The binder covered a mixed surface on the DUF6968 domain-containing protein from Polyangium: a helical face, a neighbouring patch of strand tyrosines, a loop rich in proline and glutamate, and the C-terminal tail. The binder was a nanobody, and it reached this surface mainly through two of its complementarity-determining regions, CDR1 and CDR3. All structures and binding effects were computed rather than measured, and could be mistaken.

Target sequence: MTATPPIGLDPIAERELEYRDTPDAPVRKAVIRIGRPRHVPPPPGEEDLTADYWVCPYEITIEEGNVRSSHAYGADSIQALQLAISKIGVELRHLFPGHFTMDGNSEIGFPVIDNGVT

Starting nanobody sequence: QVQLVESGGSLVQPGGSLRLSCAASGRTDGVYAMGWFRQAPGKEREFVAAINLLDGRINYADSAKGRFTLSRDNTKNTVYLQMNSLKPDDTAVYYCAAGDNAVFIRTEEYYKYWGQGTQVTVSS

Residues were numbered sequentially along each chain, not by an antibody scheme. Each step altered the running best, initially the starting nanobody, and was compared with it.

The first step changed arginine 27 to methionine and arginine 106 to glutamine, and the variant was predicted to bind less avidly than the running best. In CDR1, Arg27 had rested against target His94 and hydrogen-bonded to its backbone. In CDR3, Arg106 had lain along target Glu46 and bonded to it through the binder's main chain. The variant could not be placed reliably. Losing a side-chain donor near the helix or a positive charge near the acidic loop could each have contributed.

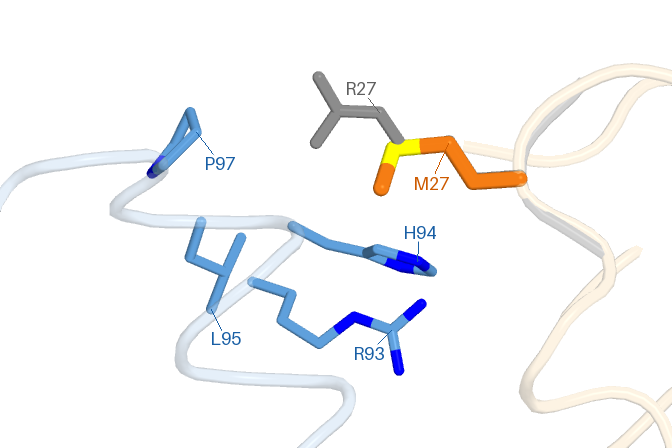
Arginine 27 to methionine, laid onto the earlier pose, with the old side chain gray, the new one orange and target Arg93, His94, Leu95 and Pro97 blue. Throughout, dashed lines are the polar contacts of just the one model drawn; some don't hold up in repeat predictions, and the text doesn't count them.

For aspartate 29 to leucine with tyrosine 32 to valine, the prediction was a large loss in affinity. Both CDR1 residues had engaged the target helix. Asp29 had formed a salt bridge with target Arg93 and a hydrogen bond with His94. Tyr32 had packed against target Leu83, Ile113 and Asn115 while hydrogen-bonding to Ser86 and the Ile113 backbone. Aliphatic side chains could supply none of these polar links, and no dependable pose emerged.

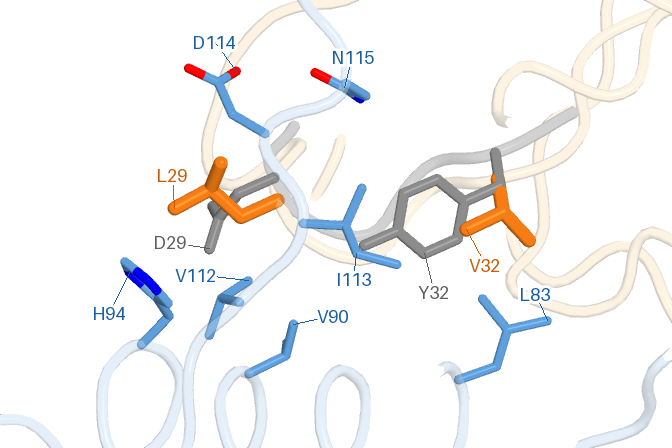
Aspartate 29 to leucine and tyrosine 32 to valine, with target Leu83, Val90, His94, Ile113 and Asn115.

When leucine 53 to glutamine and phenylalanine 104 to lysine were applied, predicted binding fell sharply. Leu53, in CDR2, had only grazed target Asn115. Phe104, in CDR3, had sat among target Pro42, Pro43, Glu46, Tyr53 and Tyr73. Proline and tyrosine rings suit an aromatic partner better than a flexible, charged one, so the lysine was the likelier cause, although the changes were not separated and the variant's pose was uncertain.

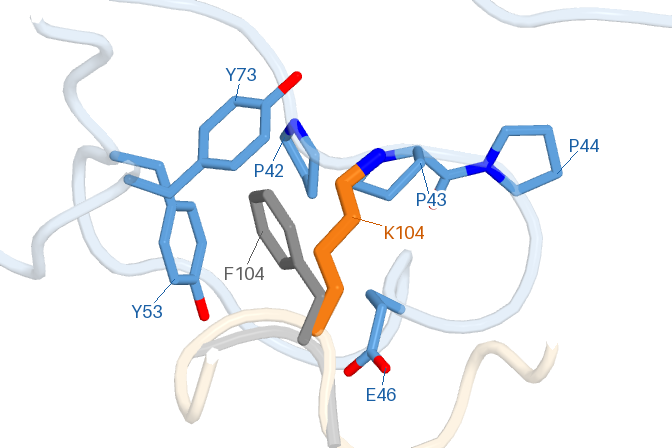
Phenylalanine 104 to lysine, laid onto the earlier pose, with target Pro42, Pro43, Glu46, Tyr53 and Tyr73.

Tested alone, tyrosine 32 to isoleucine came out far behind the running best in predicted binding. The tyrosine had spanned the target's helix, at Leu83 and Ser86, and its tail, at Ile113 and Asn115. With isoleucine, no convincing complex was obtained. Hydrophobic character alone therefore seemed insufficient here, and the position probably needed the ring's reach, its hydroxyl, or both.

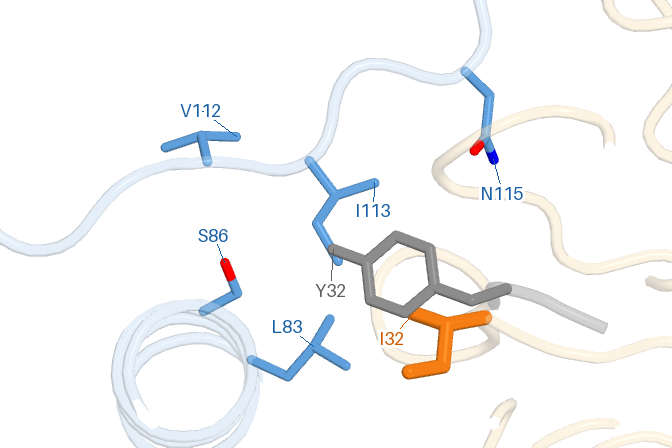
Tyrosine 32 to isoleucine, with target Leu83, Ser86, Val112, Ile113 and Asn115.

The variant carrying arginine 106 to asparagine and threonine 107 to isoleucine was expected to bind less avidly than the running best. Both original residues had held target Glu46 through their backbones, and Thr107 had added a side-chain hydrogen bond. The new contacts could not be established, but the pair removed a positive charge and a hydroxyl, both natural partners for a carboxylate.

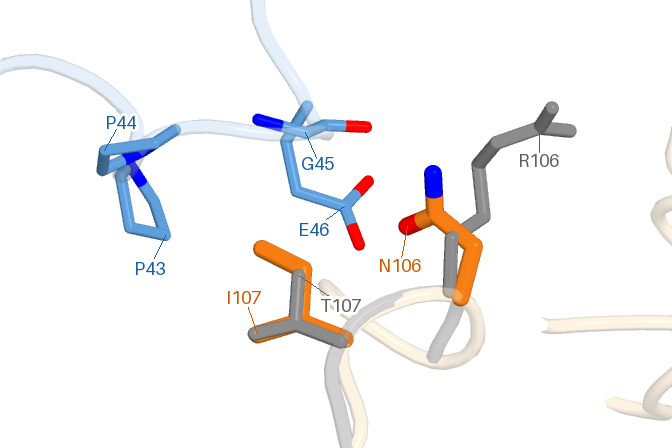
Arginine 106 to asparagine and threonine 107 to isoleucine, laid onto the earlier pose, with target Pro43, Pro44, Gly45 and Glu46.

Glycine 30 to leucine with tyrosine 110 to glutamine gave a loss in computed affinity. Gly30, in CDR1, had brushed target Val90, Val112 and Asn115, while Tyr110, in CDR3, had leaned on target Pro43 and Tyr73. Leucine may have crowded the helix, or glutamine may have replaced the ring poorly. Without a trustworthy pose, the cause stayed open.

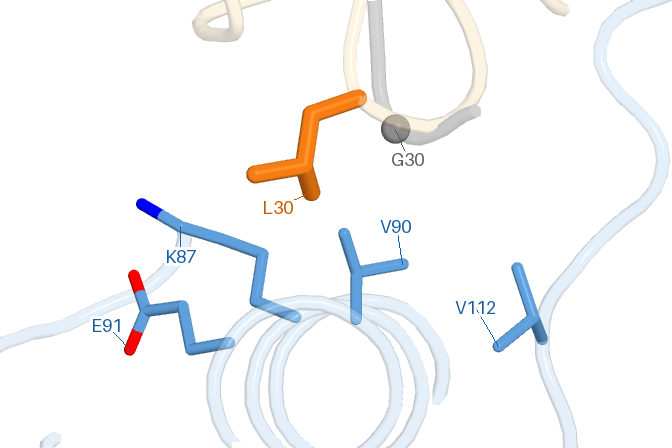
Glycine 30 to leucine, with target Lys87, Val90, Glu91 and Val112.

With valine 31 to isoleucine and tyrosine 110 to phenylalanine applied, predicted binding went up, and both changes were carried forward. Ile31, in CDR1, kept the backbone hydrogen bond to target Asn115. Phe110 stayed against target Tyr73 but no longer packed against Pro43, and binder Thr28 gained contact with target Val117. The hydroxyl at position 110 thus appeared dispensable. These modest rearrangements did not show which change produced the gain.

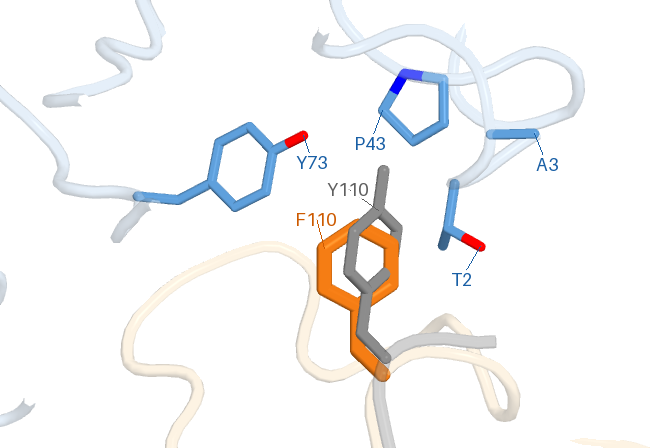
Tyrosine 110 to phenylalanine, with target Thr2, Ala3, Pro43 and Tyr73.

Alanine 102 to proline, tested with isoleucine 105 to valine, came out ahead in predicted binding and gave the new running best. Ala102 had only skimmed target Gln79 and Leu83, whereas Pro102 settled against Leu83. Ile105 had held no steady contact in the preceding design, and Val105 lightly touched target Glu46. Proline may have added nonpolar contact with the helix while stiffening CDR3, but its effect was not isolated from that of the valine.

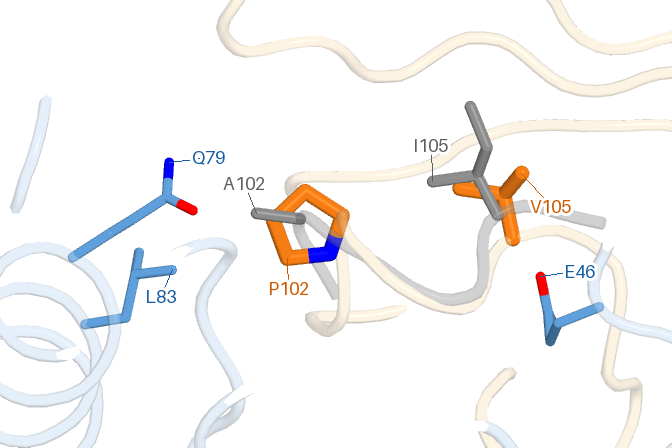
Alanine 102 to proline and isoleucine 105 to valine, with target Glu46, Gln79 and Leu83.

The asparagine 101 to glycine variant was predicted to bind far less avidly than the running best. Asn101 had rested on target Tyr73, and without it the binder had no well-defined placement. Glycine removes the side chain and frees the backbone, so the loss probably reflected missing packing, a looser CDR3, or both.

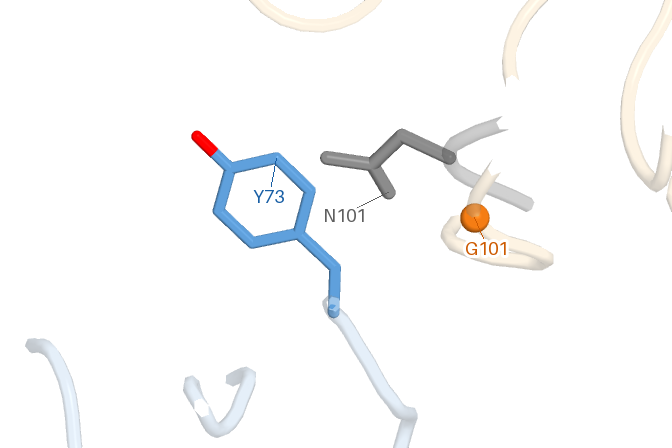
Asparagine 101 to glycine, beside target Tyr73.

For phenylalanine 104 to asparagine with arginine 106 to tyrosine, the computed result was a large drop in affinity. Phe104 had filled the site between the target's prolines and tyrosines, and Arg106 had lain along target Glu46 and Glu47. In the variant the pose shifted, leaving Asn104 in glancing contact with target Thr50, Ala51 and Tyr53, and Tyr106 with target Leu49. Binder Tyr32 lost its hold on target Ile113, and binder Thr107 lost its backbone bond to target Glu46. Disturbing this part of CDR3 apparently unsettled CDR1 as well.

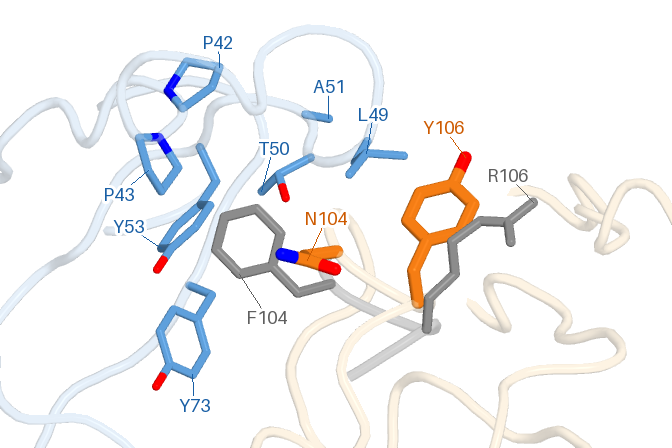
Phenylalanine 104 to asparagine and arginine 106 to tyrosine, with target Pro42, Pro43, Leu49, Thr50, Ala51, Tyr53 and Tyr73.

When threonine 107 to isoleucine and phenylalanine 110 to tyrosine were applied, modelled binding went down steeply. Thr107 had touched target Pro43 and bonded to Glu46, and Phe110 had lain against target Tyr73. The variant's position was unresolved. Tyrosine 110 had been compatible with the starting pose, whereas both variants carrying isoleucine 107 fared poorly. This pointed to the lost threonine hydroxyl without proving it responsible.

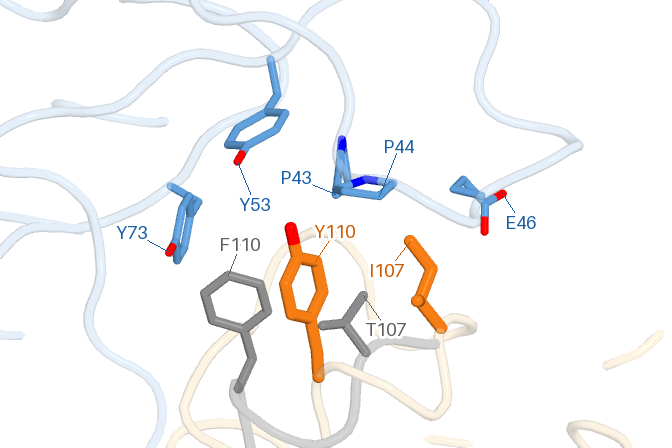
Threonine 107 to isoleucine and phenylalanine 110 to tyrosine, with target Pro43, Glu46, Tyr53 and Tyr73.

Valine 105 to arginine, tested singly, finished far behind the running best in predicted binding. Valine had made only slight contact with target Glu46, while arginine packed against target Tyr53 and hydrogen-bonded to it. However, the adjacent binder residue Phe104 lost its packing with target Pro42, Pro43 and Glu46. The long side chain seemed to win its contacts at the expense of a more valuable neighbour.

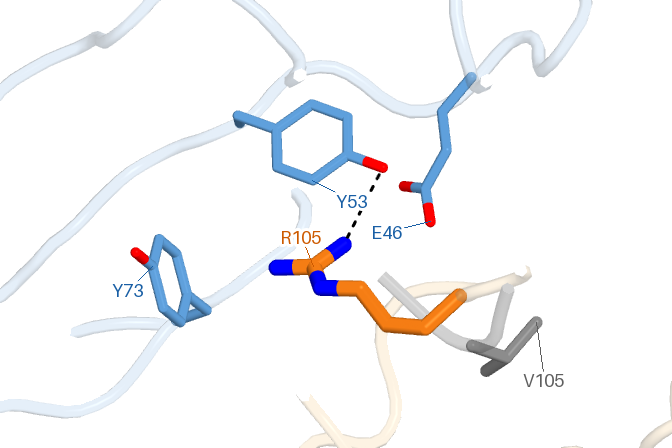
Valine 105 to arginine, with target Glu46, Tyr53 and Tyr73.

The variant with valine 103 to lysine and phenylalanine 110 to methionine was expected to bind much less avidly than the running best. Val103 had fitted against target Tyr53, Tyr73 and Gly74, whereas lysine met Tyr53 and Ala75. Met110 kept contact with target Tyr73 and added Pro43, but binder Arg106 and Thr107 lost their backbone bonds to target Glu46. A long, charged residue in a compact site may have displaced the loop, though the methionine could have contributed.

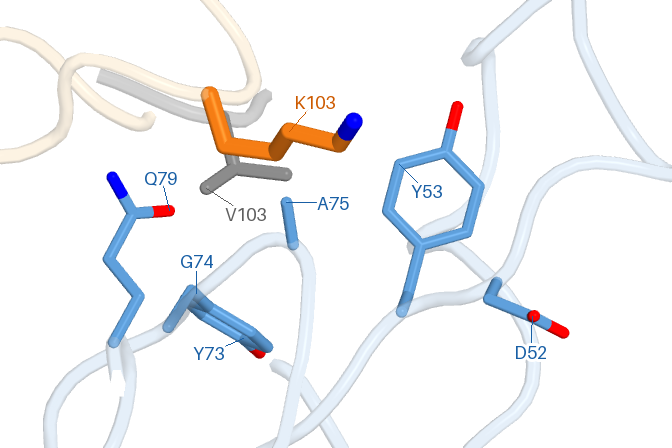
Valine 103 to lysine, with target Tyr53, Tyr73, Gly74 and Ala75.

Threonine 28 to lysine with glycine 30 to serine gave a large loss in predicted affinity. Lys28 retained the threonine's contacts with target Asn115 and Val117 and added a hydrogen bond to the Thr118 backbone. Ser30, like glycine, made only faint contact. Despite further gains elsewhere, binder Tyr32 lost its packing and hydrogen bond with target Ile113, and binder Phe104 came away from target Tyr73. Bonds to the end of the tail apparently could not compensate for poorer seating of these rings.

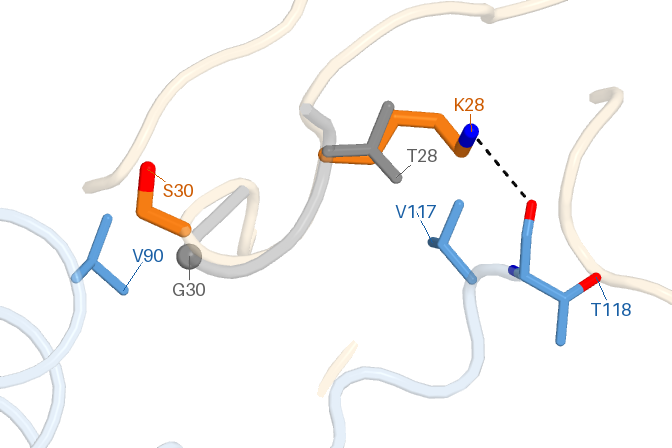
Threonine 28 to lysine and glycine 30 to serine, with target Val90, Val117 and Thr118.

When valine 103 to threonine was applied alone, computed binding dropped substantially. Threonine is nearly the same shape as valine, with a hydroxyl in place of a methyl group. It stayed against target Tyr73 and Gly74 and bonded to the Tyr73 backbone, but lost the packing with Tyr53. Consistent with the lysine variant, the site seemed to prefer a nonpolar group, and the new bond probably did not repay the cost of stripping water from the hydroxyl.

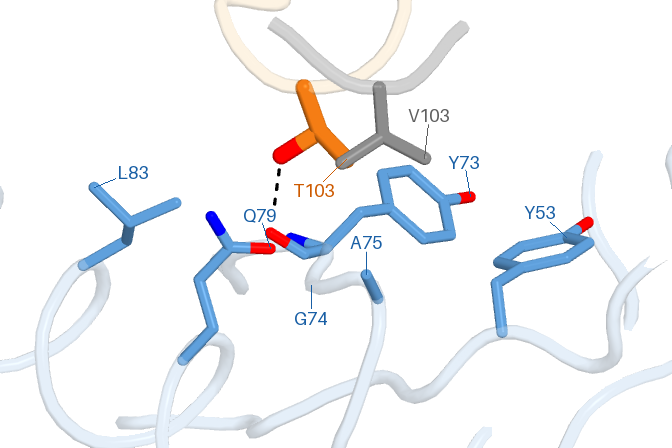
Valine 103 to threonine, with target Tyr53, Tyr73, Gly74, Ala75, Gln79 and Leu83.

Tested together, threonine 28 to phenylalanine and threonine 107 to asparagine were predicted to fall far behind the running best. Phe28 reproduced the existing contacts with target Asn115 and Val117. Asn107 still touched target Glu46 but lacked the threonine's hydrogen bonds and its contact with Pro43. Binder Arg106 also released target Glu46, and binder Phe104 left target Pro42. The losses clustered around position 107, making it the more probable source.

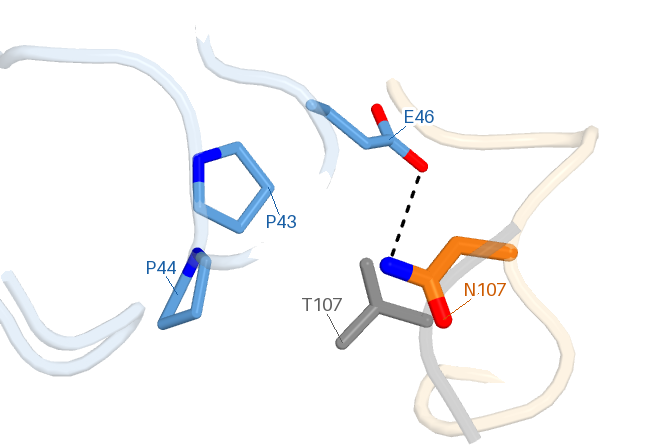
Threonine 107 to asparagine, with target Pro43, Pro44 and Glu46.

The arginine 57 to lysine variant was predicted to bind more avidly and became the running best. Arg57, in CDR2, had made no lasting contact, whereas Lys57 formed a salt bridge with target Glu47. Binder Gln1 also gained packing and a hydrogen bond with target His94. Because the charge was unchanged, the benefit plausibly came from a better fit of lysine's shorter side chain and compact amino group to the acidic loop.

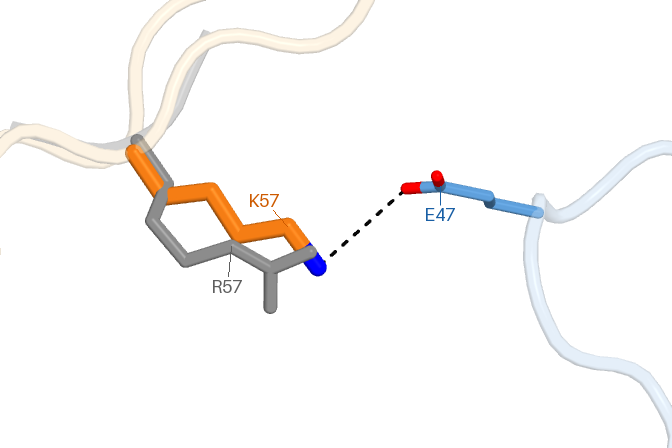
Arginine 57 to lysine, beside target Glu47.

For arginine 106 to threonine, the prediction was a large loss in affinity. Arginine had stretched along target Gly45, Glu46 and Glu47 with a backbone bond to Glu46, while threonine offered only a side-chain bond to Glu46. The salt bridge from binder Lys57 to target Glu47 disappeared, as did the hydrogen bond from binder Gln1 to target His94, although binder Asp29 regained its salt bridge with target Arg93. Arginine's length and charge probably helped hold the acidic loop, in keeping with the glutamine, asparagine and tyrosine variants.

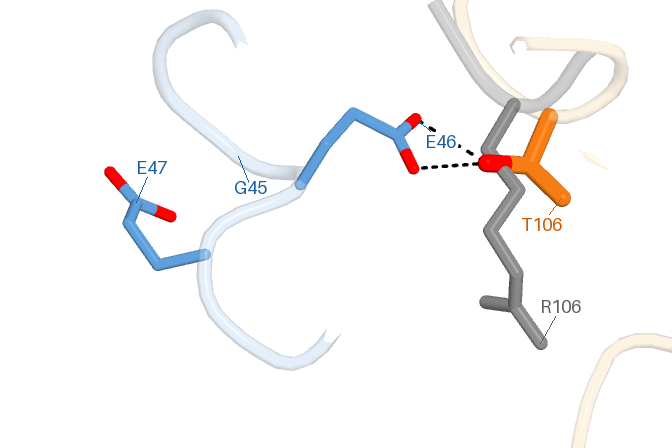
Arginine 106 to threonine, with target Gly45, Glu46 and Glu47.

The best design overall combined valine 31 to isoleucine, arginine 57 to lysine, alanine 102 to proline, isoleucine 105 to valine and tyrosine 110 to phenylalanine. It was predicted to bind far better than the starting nanobody, and its interface was modelled with confidence.

Final nanobody sequence: QVQLVESGGSLVQPGGSLRLSCAASGRTDGIYAMGWFRQAPGKEREFVAAINLLDGKINYADSAKGRFTLSRDNTKNTVYLQMNSLKPDDTAVYYCAAGDNPVFVRTEEFYKYWGQGTQVTVSS

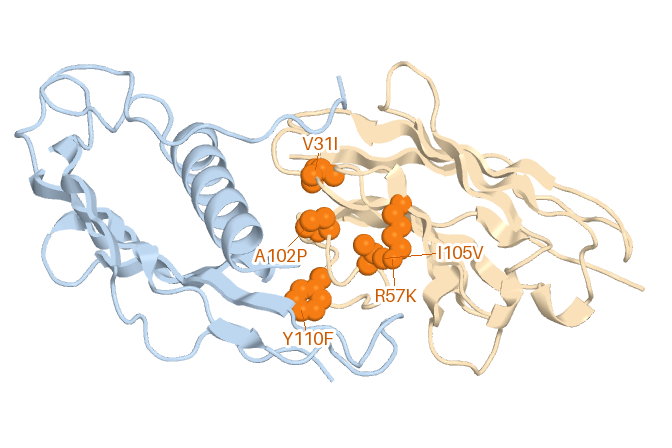
The whole final complex, with the target pale blue, the binder pale orange and the side chains that differ from the start as orange spheres.

Overall, the predictions favored a binder anchored by aromatic residues, with Tyr32 linking the target's helix and tail, and Phe104 seated among its prolines and tyrosines. Against the target's strands they favored a compact, nonpolar Val103 and retention of Asn101. Along its acidic loop they favored the positive charges of binder Lys57 and Arg106 and, less certainly, the hydroxyl of Thr107. Binder Ile31, Pro102, Val105 and Phe110 were supported only as paired changes. The predictions argued against an aliphatic residue at binder position 32, glycine at 101, polar or charged residues at 103 and probably 104, arginine at 105, and replacing the arginine at 106. Added hydrogen bonds brought no predicted benefit when they came at the cost of aromatic packing or of the backbone grip on target Glu46.